The site on the Bacillus velezensis UPF0178 protein RBAM_023530 mixes aromatic rings with charged side chains, many of them on loops. A binder, here a helical minibinder of 89 residues, must cover the nonpolar surface while leaving nearby charges paired or in water. All structures and binding outcomes below come from computation, not experiment.

Target sequence: MEGWRISLLNEKEKTIFVDADACPVKEEIMLIASQVSVRVIFVASFEHYQLSRSKDENWVYVDPHKEAADLYIANHVRSGDVVVTQDIGLASLLLNRNIAVLSERGRSYTEDTIDFALMSRHMSGKMRRSGIHSKGPKKLNKEDRNRFVTLLKKILSNDEGISNQNIE

Starting binder: MSPEERQRRIRELEERQARLRREYAPLQEEQSRLEREIWRIRQENPPGDPEAERRIRELRRRIAVLKEQKERILQAYHRIYLEVKALRA

A model of the two together, with the target as the first chain:
Amino acid sequence: MEGWRISLLNEKEKTIFVDADACPVKEEIMLIASQVSVRVIFVASFEHYQLSRSKDENWVYVDPHKEAADLYIANHVRSGDVVVTQDIGLASLLLNRNIAVLSERGRSYTEDTIDFALMSRHMSGKMRRSGIHSKGPKKLNKEDRNRFVTLLKKILSNDEGISNQNIE
Amino acid sequence: MSPEERQRRIRELEERQARLRREYAPLQEEQSRLEREIWRIRQENPPGDPEAERRIRELRRRIAVLKEQKERILQAYHRIYLEVKALRA
């Protein structure tokens, strides 16, 4: 019976896949995941390997080109999982697969938000080709981090709603 | 060390890194395959089934070996990375 009980819990378990090359919210992800017992997998290129990683962190290393991380995540993610990425291409690939995709700034990728993101990228490229330089993205601030934490907690608590019932 | 010798050494080191990446990838995929097999066994068998539990323990032992092999590759890769960085400094 103990093995069955463990198996049933694992059948509902979500995994958070993190596109982890320069992920600024790693600590927030690990804290939230520990609170709700969710598995986290960080995906990074070999060039970002560091000896000082915690033993509690699950890392996967891929070839040092962008498509490798995207391909790994797309091939291993399952319905109900969560993906944290800034990559619009990966987010677009995961549409309609019942996967929650969010940016490190706490925004969900939906069909509509991907369309806006692609248009913004096109306009920034057009400005650069014409000699007009747009500002790069700002460093994450407290509001960005709080929005990310709030969104991730909401996504995870929908399947763990029992833990949130006591708050009301 | 001449510039030509430095560049030849860097190329040799980068070739070793490429071989290590090629060795790592199949170990990661085998680990993923074994993890999927554990999940399947849990789907297909009642909890506590002795044969299923024996099979899962075997798969976990194999995963532990793969993790050790992967860590040795990552450490070797990192040592080479530091050497290349020093040669380019």

Each mutant is made from, and compared with, the best design so far. Its substitutions are carried forward only where stated.

## Mutant 1

Here histidine 78 to phenylalanine is examined, and predicted binding is diminished. The new ring still meets target Tyr49 and adds Gln50, but the binder shifts. Although contacts form elsewhere, its salt bridge to target Asp63 and hydrogen bond to Tyr49 disappear, which may explain the decline.

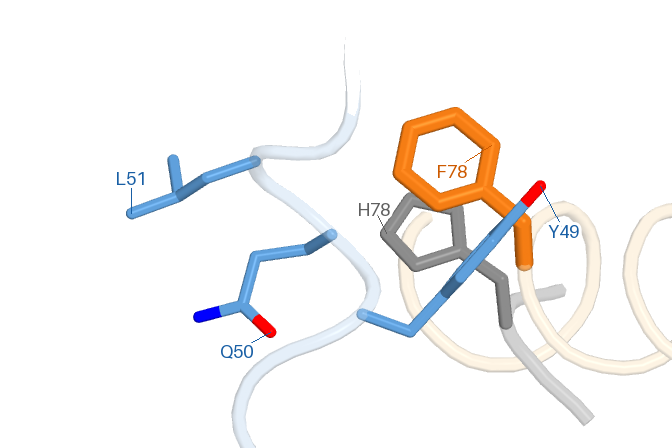
Histidine 78 (gray, old) to phenylalanine (orange, new), with target Tyr49, Gln50 and Leu51 in blue. Throughout, dashed lines are the polar contacts of just the one model drawn; the discussion ignores those that don't recur across predictions.

## Mutant 2

Changing arginine 42 to tyrosine and glutamate 71 to valine greatly weakens predicted binding. Binder Arg42 only grazes the target, whereas Glu71 hydrogen-bonds to target Tyr49, as valine cannot. No reliable binding geometry emerges, and neither substitution can be blamed alone.

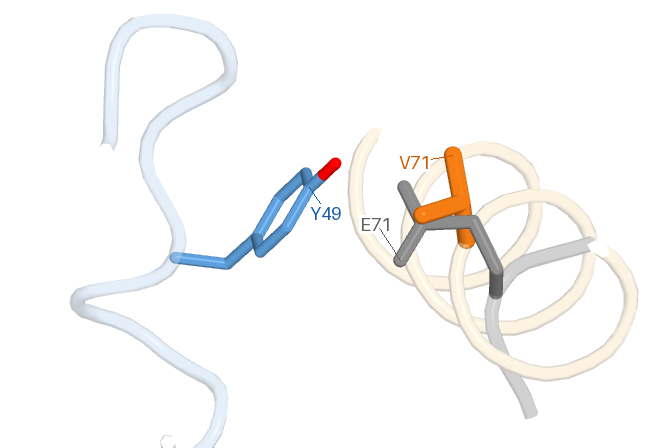
Glutamate 71 to valine, with target Tyr49.

## Mutant 3

In silico, the variant with glutamate 15 to arginine and glutamine 75 to glutamate has affinity on par with the best design so far. Position 15 makes no lasting contact in either form, and position 75 still only brushes target Tyr49, so both charges appear peripheral.

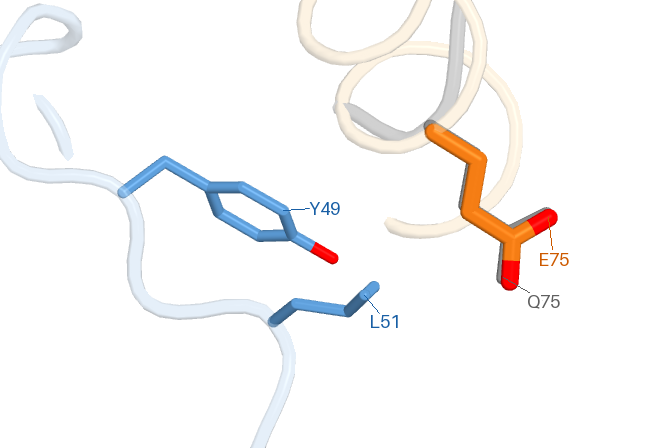
Glutamine 75 to glutamate, with target Tyr49 and Leu51.

## Mutant 4

Introducing leucine 74 to tryptophan gives a steep decline in predicted binding. The leucine, on the binder's second helix, nestles against target Phe46, Tyr49 and Tyr61. The mutant cannot be placed reliably, suggesting that tryptophan is too bulky to fit among these rings.

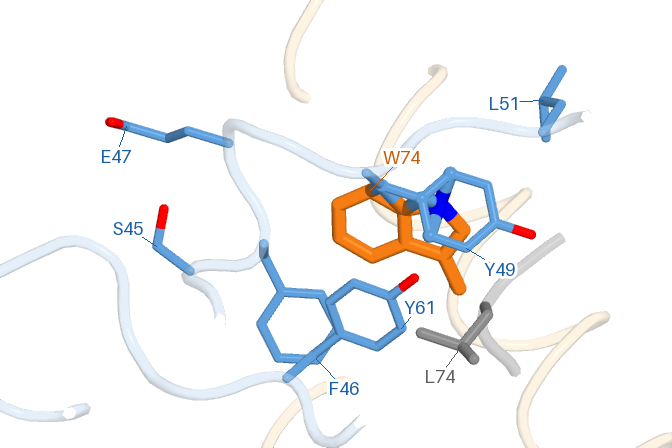
Leucine 74 to tryptophan, with target Phe46, Tyr49 and Tyr61.

## Mutant 5

Here leucine 74 to lysine and histidine 78 to phenylalanine are examined together. Predicted binding is greatly diminished, and no convincing complex forms. Burying a charge among the target's aromatic rings is probably costly, although the phenylalanine is already unfavorable alone.

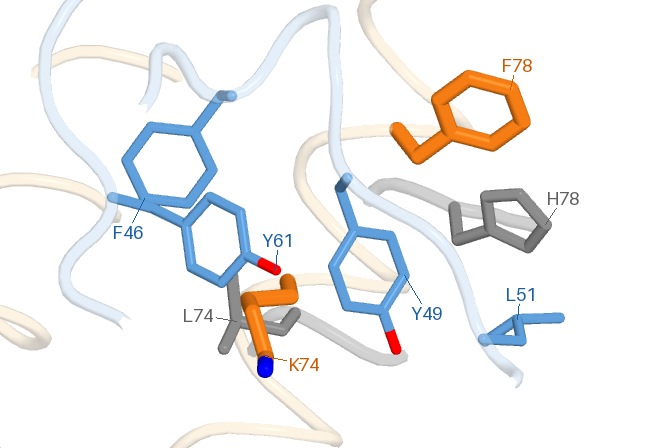
Leucine 74 to lysine and histidine 78 to phenylalanine, with target Phe46, Tyr49, Leu51 and Tyr61.

## Mutant 6

Changing tyrosine 24 to phenylalanine leaves predicted binding about as it is. This first-helix ring still lies against target Phe46 and Tyr61 but loses its hydrogen bond to the Tyr61 backbone. The binder shifts and its Gln28 bonds to that backbone instead, possibly compensating.

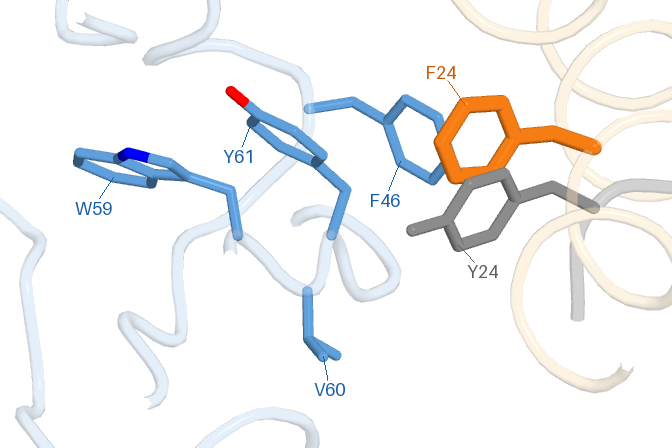
Tyrosine 24 to phenylalanine, with target Phe46 and Tyr61.

## Mutant 7

In silico, the glutamate 29 to arginine variant's affinity probably declines. Neither side chain holds a stable target contact from this first-helix position. The binder moves, but the contacts offer no clear explanation.

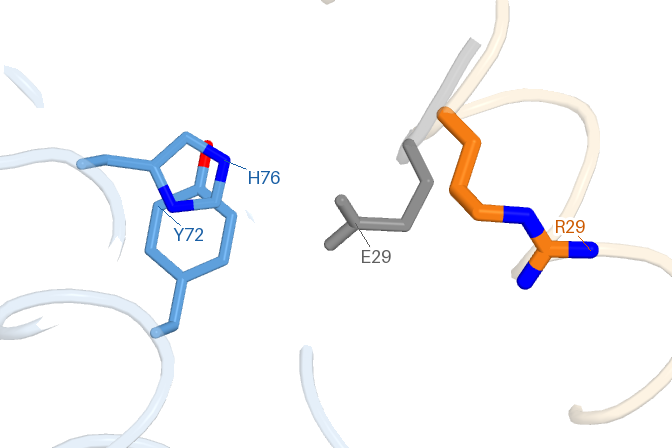
Glutamate 29 to arginine, with target Tyr72 and His76.

## Mutant 8

Introducing glutamine 75 to methionine gives no real shift in predicted binding. Methionine rests against target Leu51, which glutamine only skims, but this extra nonpolar contact seems to add little.

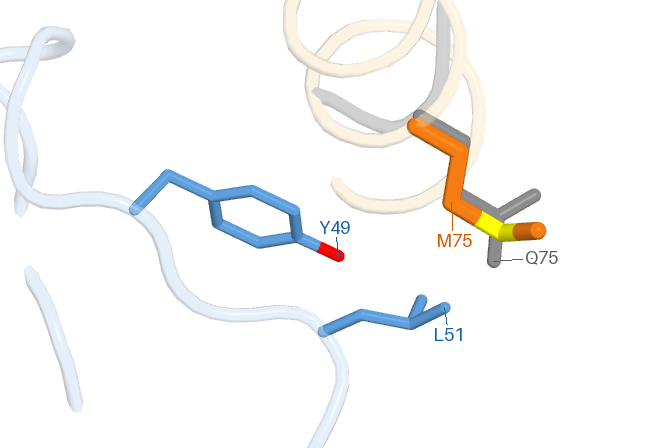
Glutamine 75 to methionine, with target Tyr49 and Leu51.

## Mutant 9

Here serine 32 to tryptophan and glutamine 75 to leucine are examined. Predicted binding is enhanced, and both are carried forward. On the first helix, serine scarcely reaches target Tyr72 and His76, whereas tryptophan covers both, extends to Phe17 and Arg39, and hydrogen-bonds to Tyr72. Binder Leu75 meets target Tyr49, and binder Glu29 gains a hydrogen bond to target His76. The broad indole contact is a plausible cause, though this pair does not isolate it.

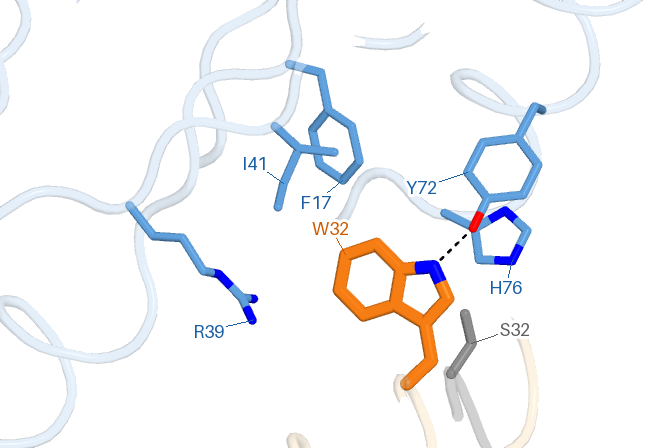
Serine 32 to tryptophan, with target Phe17, Arg39, Ile41, Tyr72 and His76.

## Mutant 10

Changing tryptophan 39 to leucine and proline 47 to valine leaves predicted binding essentially unchanged. Leucine still touches target Glu13 but gives up the hydrogen bond to it and the contact with Leu9. Binder loop position 47 has no regular partner either way. New packing elsewhere may offset the losses.

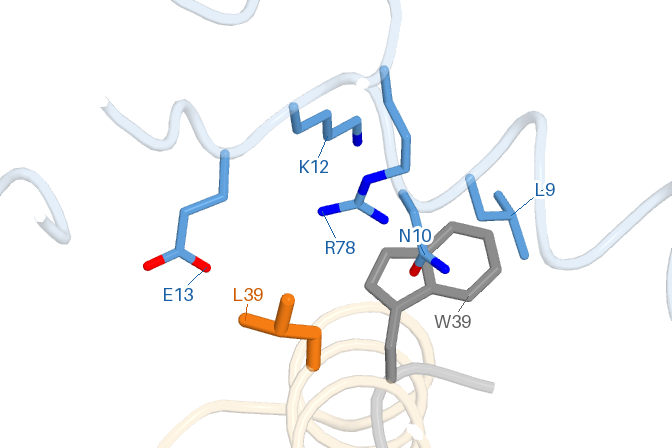
Tryptophan 39 to leucine, with target Leu9 and Glu13.

## Mutant 11

In silico, the arginine 36 to leucine variant's affinity improves slightly, and the substitution is kept. The first-helix arginine holds a positive charge near target Arg78, whereas leucine packs against that side chain. Relief of repulsion is the likely benefit, perhaps tempered by binder Trp32 losing its hydrogen bond to target Tyr72.

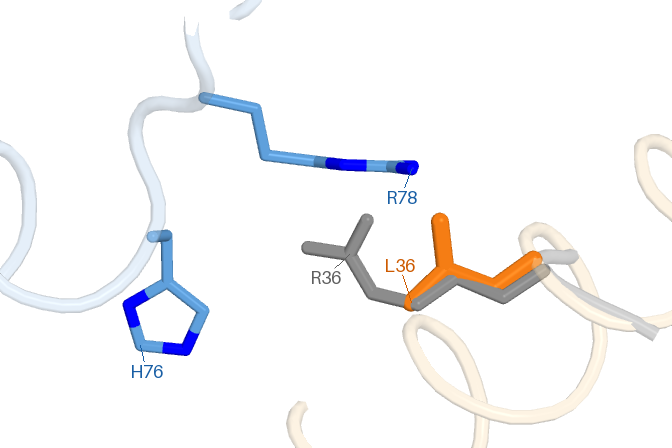
Arginine 36 to leucine, with target His76 and Arg78.

## Mutant 12

Introducing asparagine 45 to serine and leucine 75 to glutamine gives no appreciable shift in predicted binding. Binder loop position 45 loses only glancing contacts with target Trp4 and Leu8, and either residue at 75 now just skims target Tyr49 and Leu51. That glutamine can return points to binder Trp32 as the source of the gain in mutant 9.

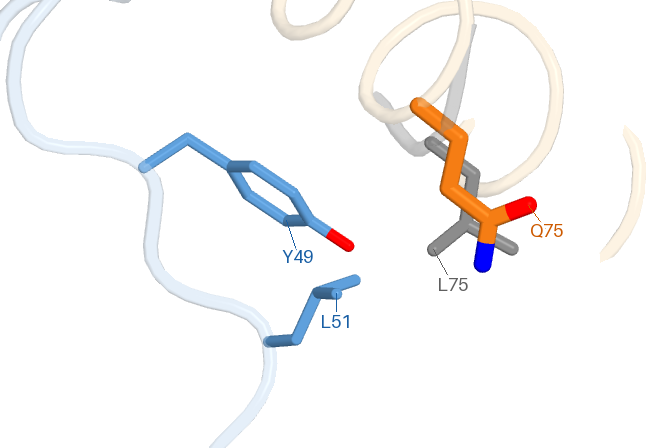
Leucine 75 to glutamine, with target Tyr49 and Leu51.

## Mutant 13

Here leucine 75 to glutamate is examined, and predicted binding is largely unaffected. Contact with target Tyr49 and Leu51 stays marginal. Tolerance of nonpolar, polar and acidic side chains suggests a mostly solvent-exposed position.

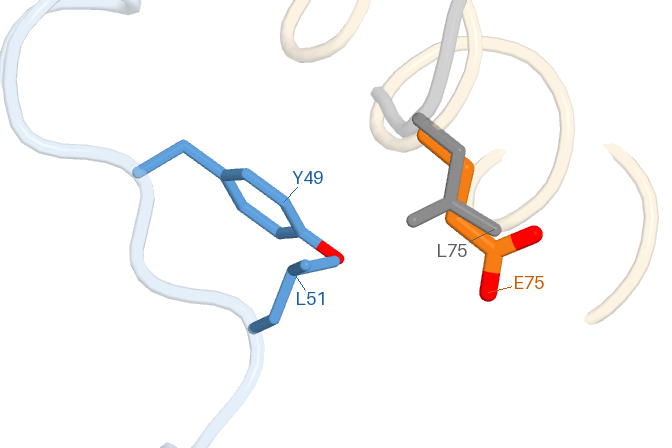
Leucine 75 to glutamate, with target Tyr49 and Leu51.

## Mutant 14

Changing tryptophan 39 to phenylalanine leaves predicted binding much the same. In this background tryptophan only grazes target Glu13 and Arg78. Phenylalanine lies against target Leu9, Asn10 and Glu13, but packing on this largely polar stretch apparently earns little.

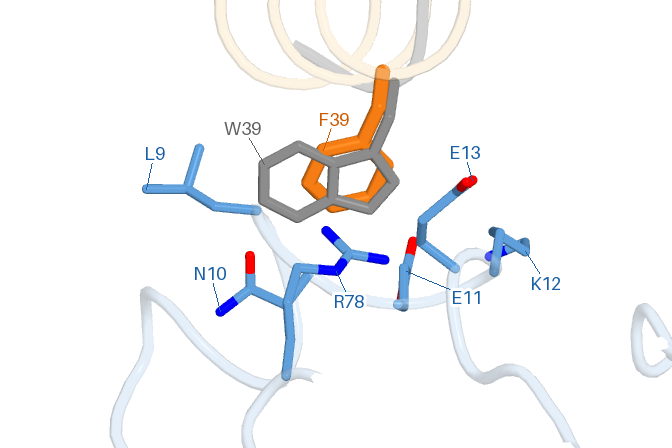
Tryptophan 39 to phenylalanine, with target Leu9, Asn10, Glu13 and Arg78.

## Mutant 15

In silico, the proline 47 to methionine variant's affinity is on par with the best design so far. The binder loop loses its contact with target Trp4, and methionine finds no lasting replacement, so that contact appears dispensable.

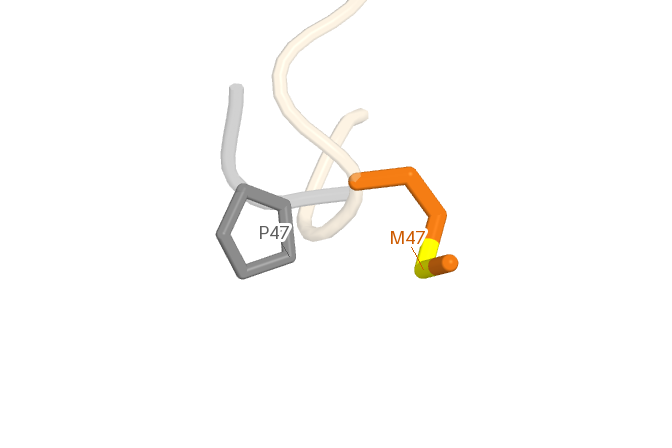
Proline 47 to methionine, with the old binder overlaid on the new pose and no target residue close enough to draw.

## Mutant 16

Introducing arginine 21 to glutamine gives a large decline in predicted binding. The first-helix arginine lies along target Phe46, Asp63 and Pro64 and forms a salt bridge with Asp63. With glutamine the binder has no dependable placement, probably because a shorter, neutral side chain cannot supply the same reach and charge.

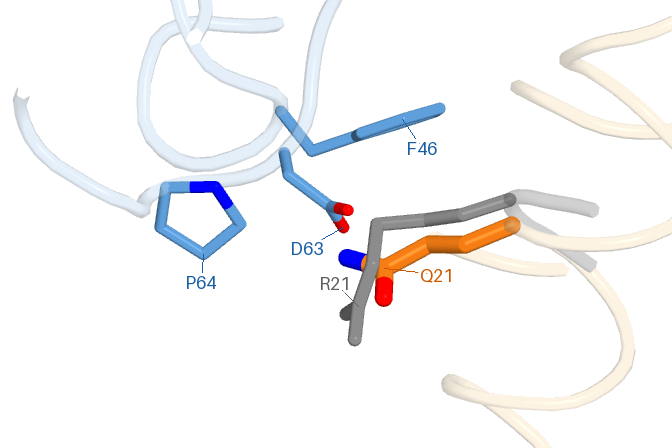
Arginine 21 to glutamine, with target Phe46, Asp63 and Pro64.

## Mutant 17

Here tryptophan 39 to glycine is examined. Predicted binding is enhanced, and glycine is carried forward. Faint contacts with target Glu13 and Arg78 vanish, while binder Gln43 settles against target Lys12. Removing bulk that leucine and phenylalanine partly retain may ease the approach to this target loop, but the contacts alone do not explain the gain.

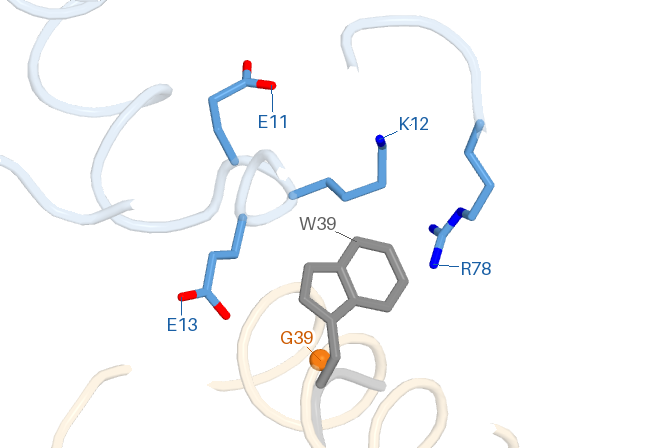
Tryptophan 39 to glycine, with target Lys12, Glu13 and Arg78.

## Mutant 18

Changing tyrosine 24 to histidine leaves predicted binding roughly as it is. The smaller ring keeps target Phe46 but releases Tyr61. Binder Gln28 again takes over the hydrogen bond to the Tyr61 backbone, and binder Tyr77 gains one to target Glu47, which may balance the losses.

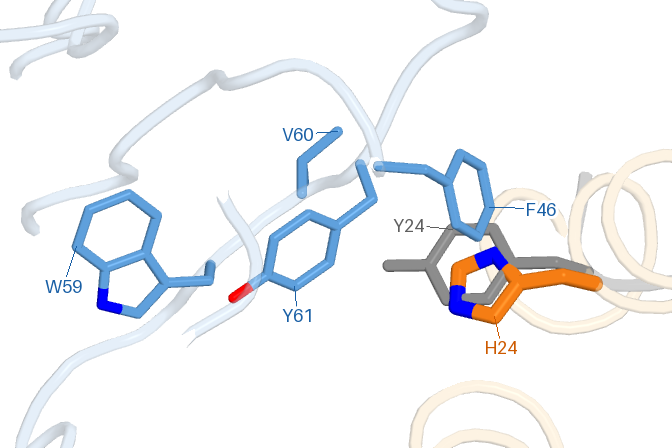
Tyrosine 24 to histidine, with target Phe46 and Tyr61.

## Mutant 19

In silico, the leucine 74 to isoleucine variant's affinity about matches that of the best design so far. Isoleucine retains target Tyr49 and Tyr61 while losing Phe46. Its similar size and nonpolar character probably account for the tolerance.

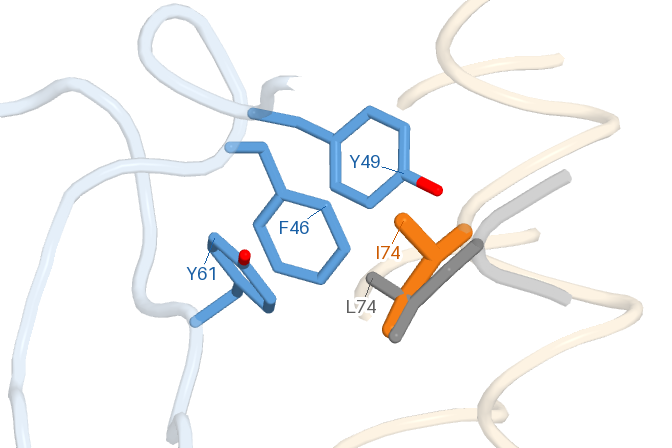
Leucine 74 to isoleucine, with target Phe46, Tyr49 and Tyr61.

## Final design and target preferences

The best design overall is mutant 17, predicted to bind far better than the start. It combines serine 32 to tryptophan, arginine 36 to leucine, tryptophan 39 to glycine and glutamine 75 to leucine.

Final binder: MSPEERQRRIRELEERQARLRREYAPLQEEQWRLELEIGRIRQENPPGDPEAERRIRELRRRIAVLKEQKERILLAYHRIYLEVKALRA

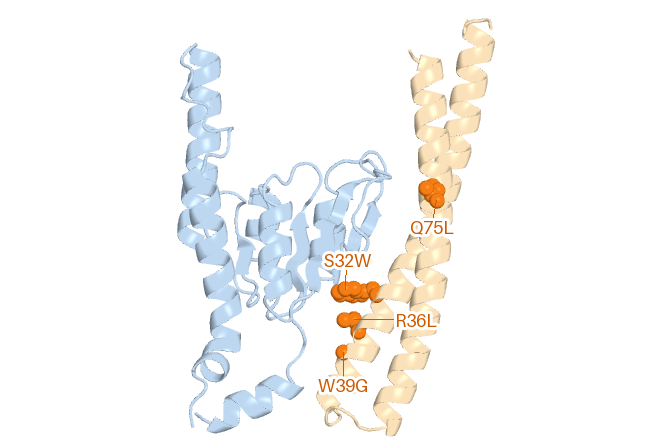
The final complex, with the target pale blue, the binder pale orange and side chains that differ from the start as orange spheres.

The predictions favor a binder that covers two aromatic patches. Around target Phe46, Tyr49 and Tyr61, they favor a medium aliphatic side chain at binder position 74, a ring at 24 (tyrosine, phenylalanine or histidine), histidine over phenylalanine at 78, and arginine at 21 to pair with target Asp63. Around target Phe17, Ile41 and His76, they appear to favor tryptophan at binder position 32.

Polar contacts frame these patches in the model. Binder Gln28 and Glu29 hydrogen-bond to target Tyr72 and His76, respectively, binder Glu35 pairs with target Arg39, and binder Glu71 engages target Tyr49 and Arg53, although their individual contributions are mostly untested. Glycine is the preferred residue among those tried at binder position 39, while 47 and 75 are permissive. The predictions argue against great bulk and probably charge at binder position 74, against losing the arginine at 21, and against a positive charge at 36 and probably at 29.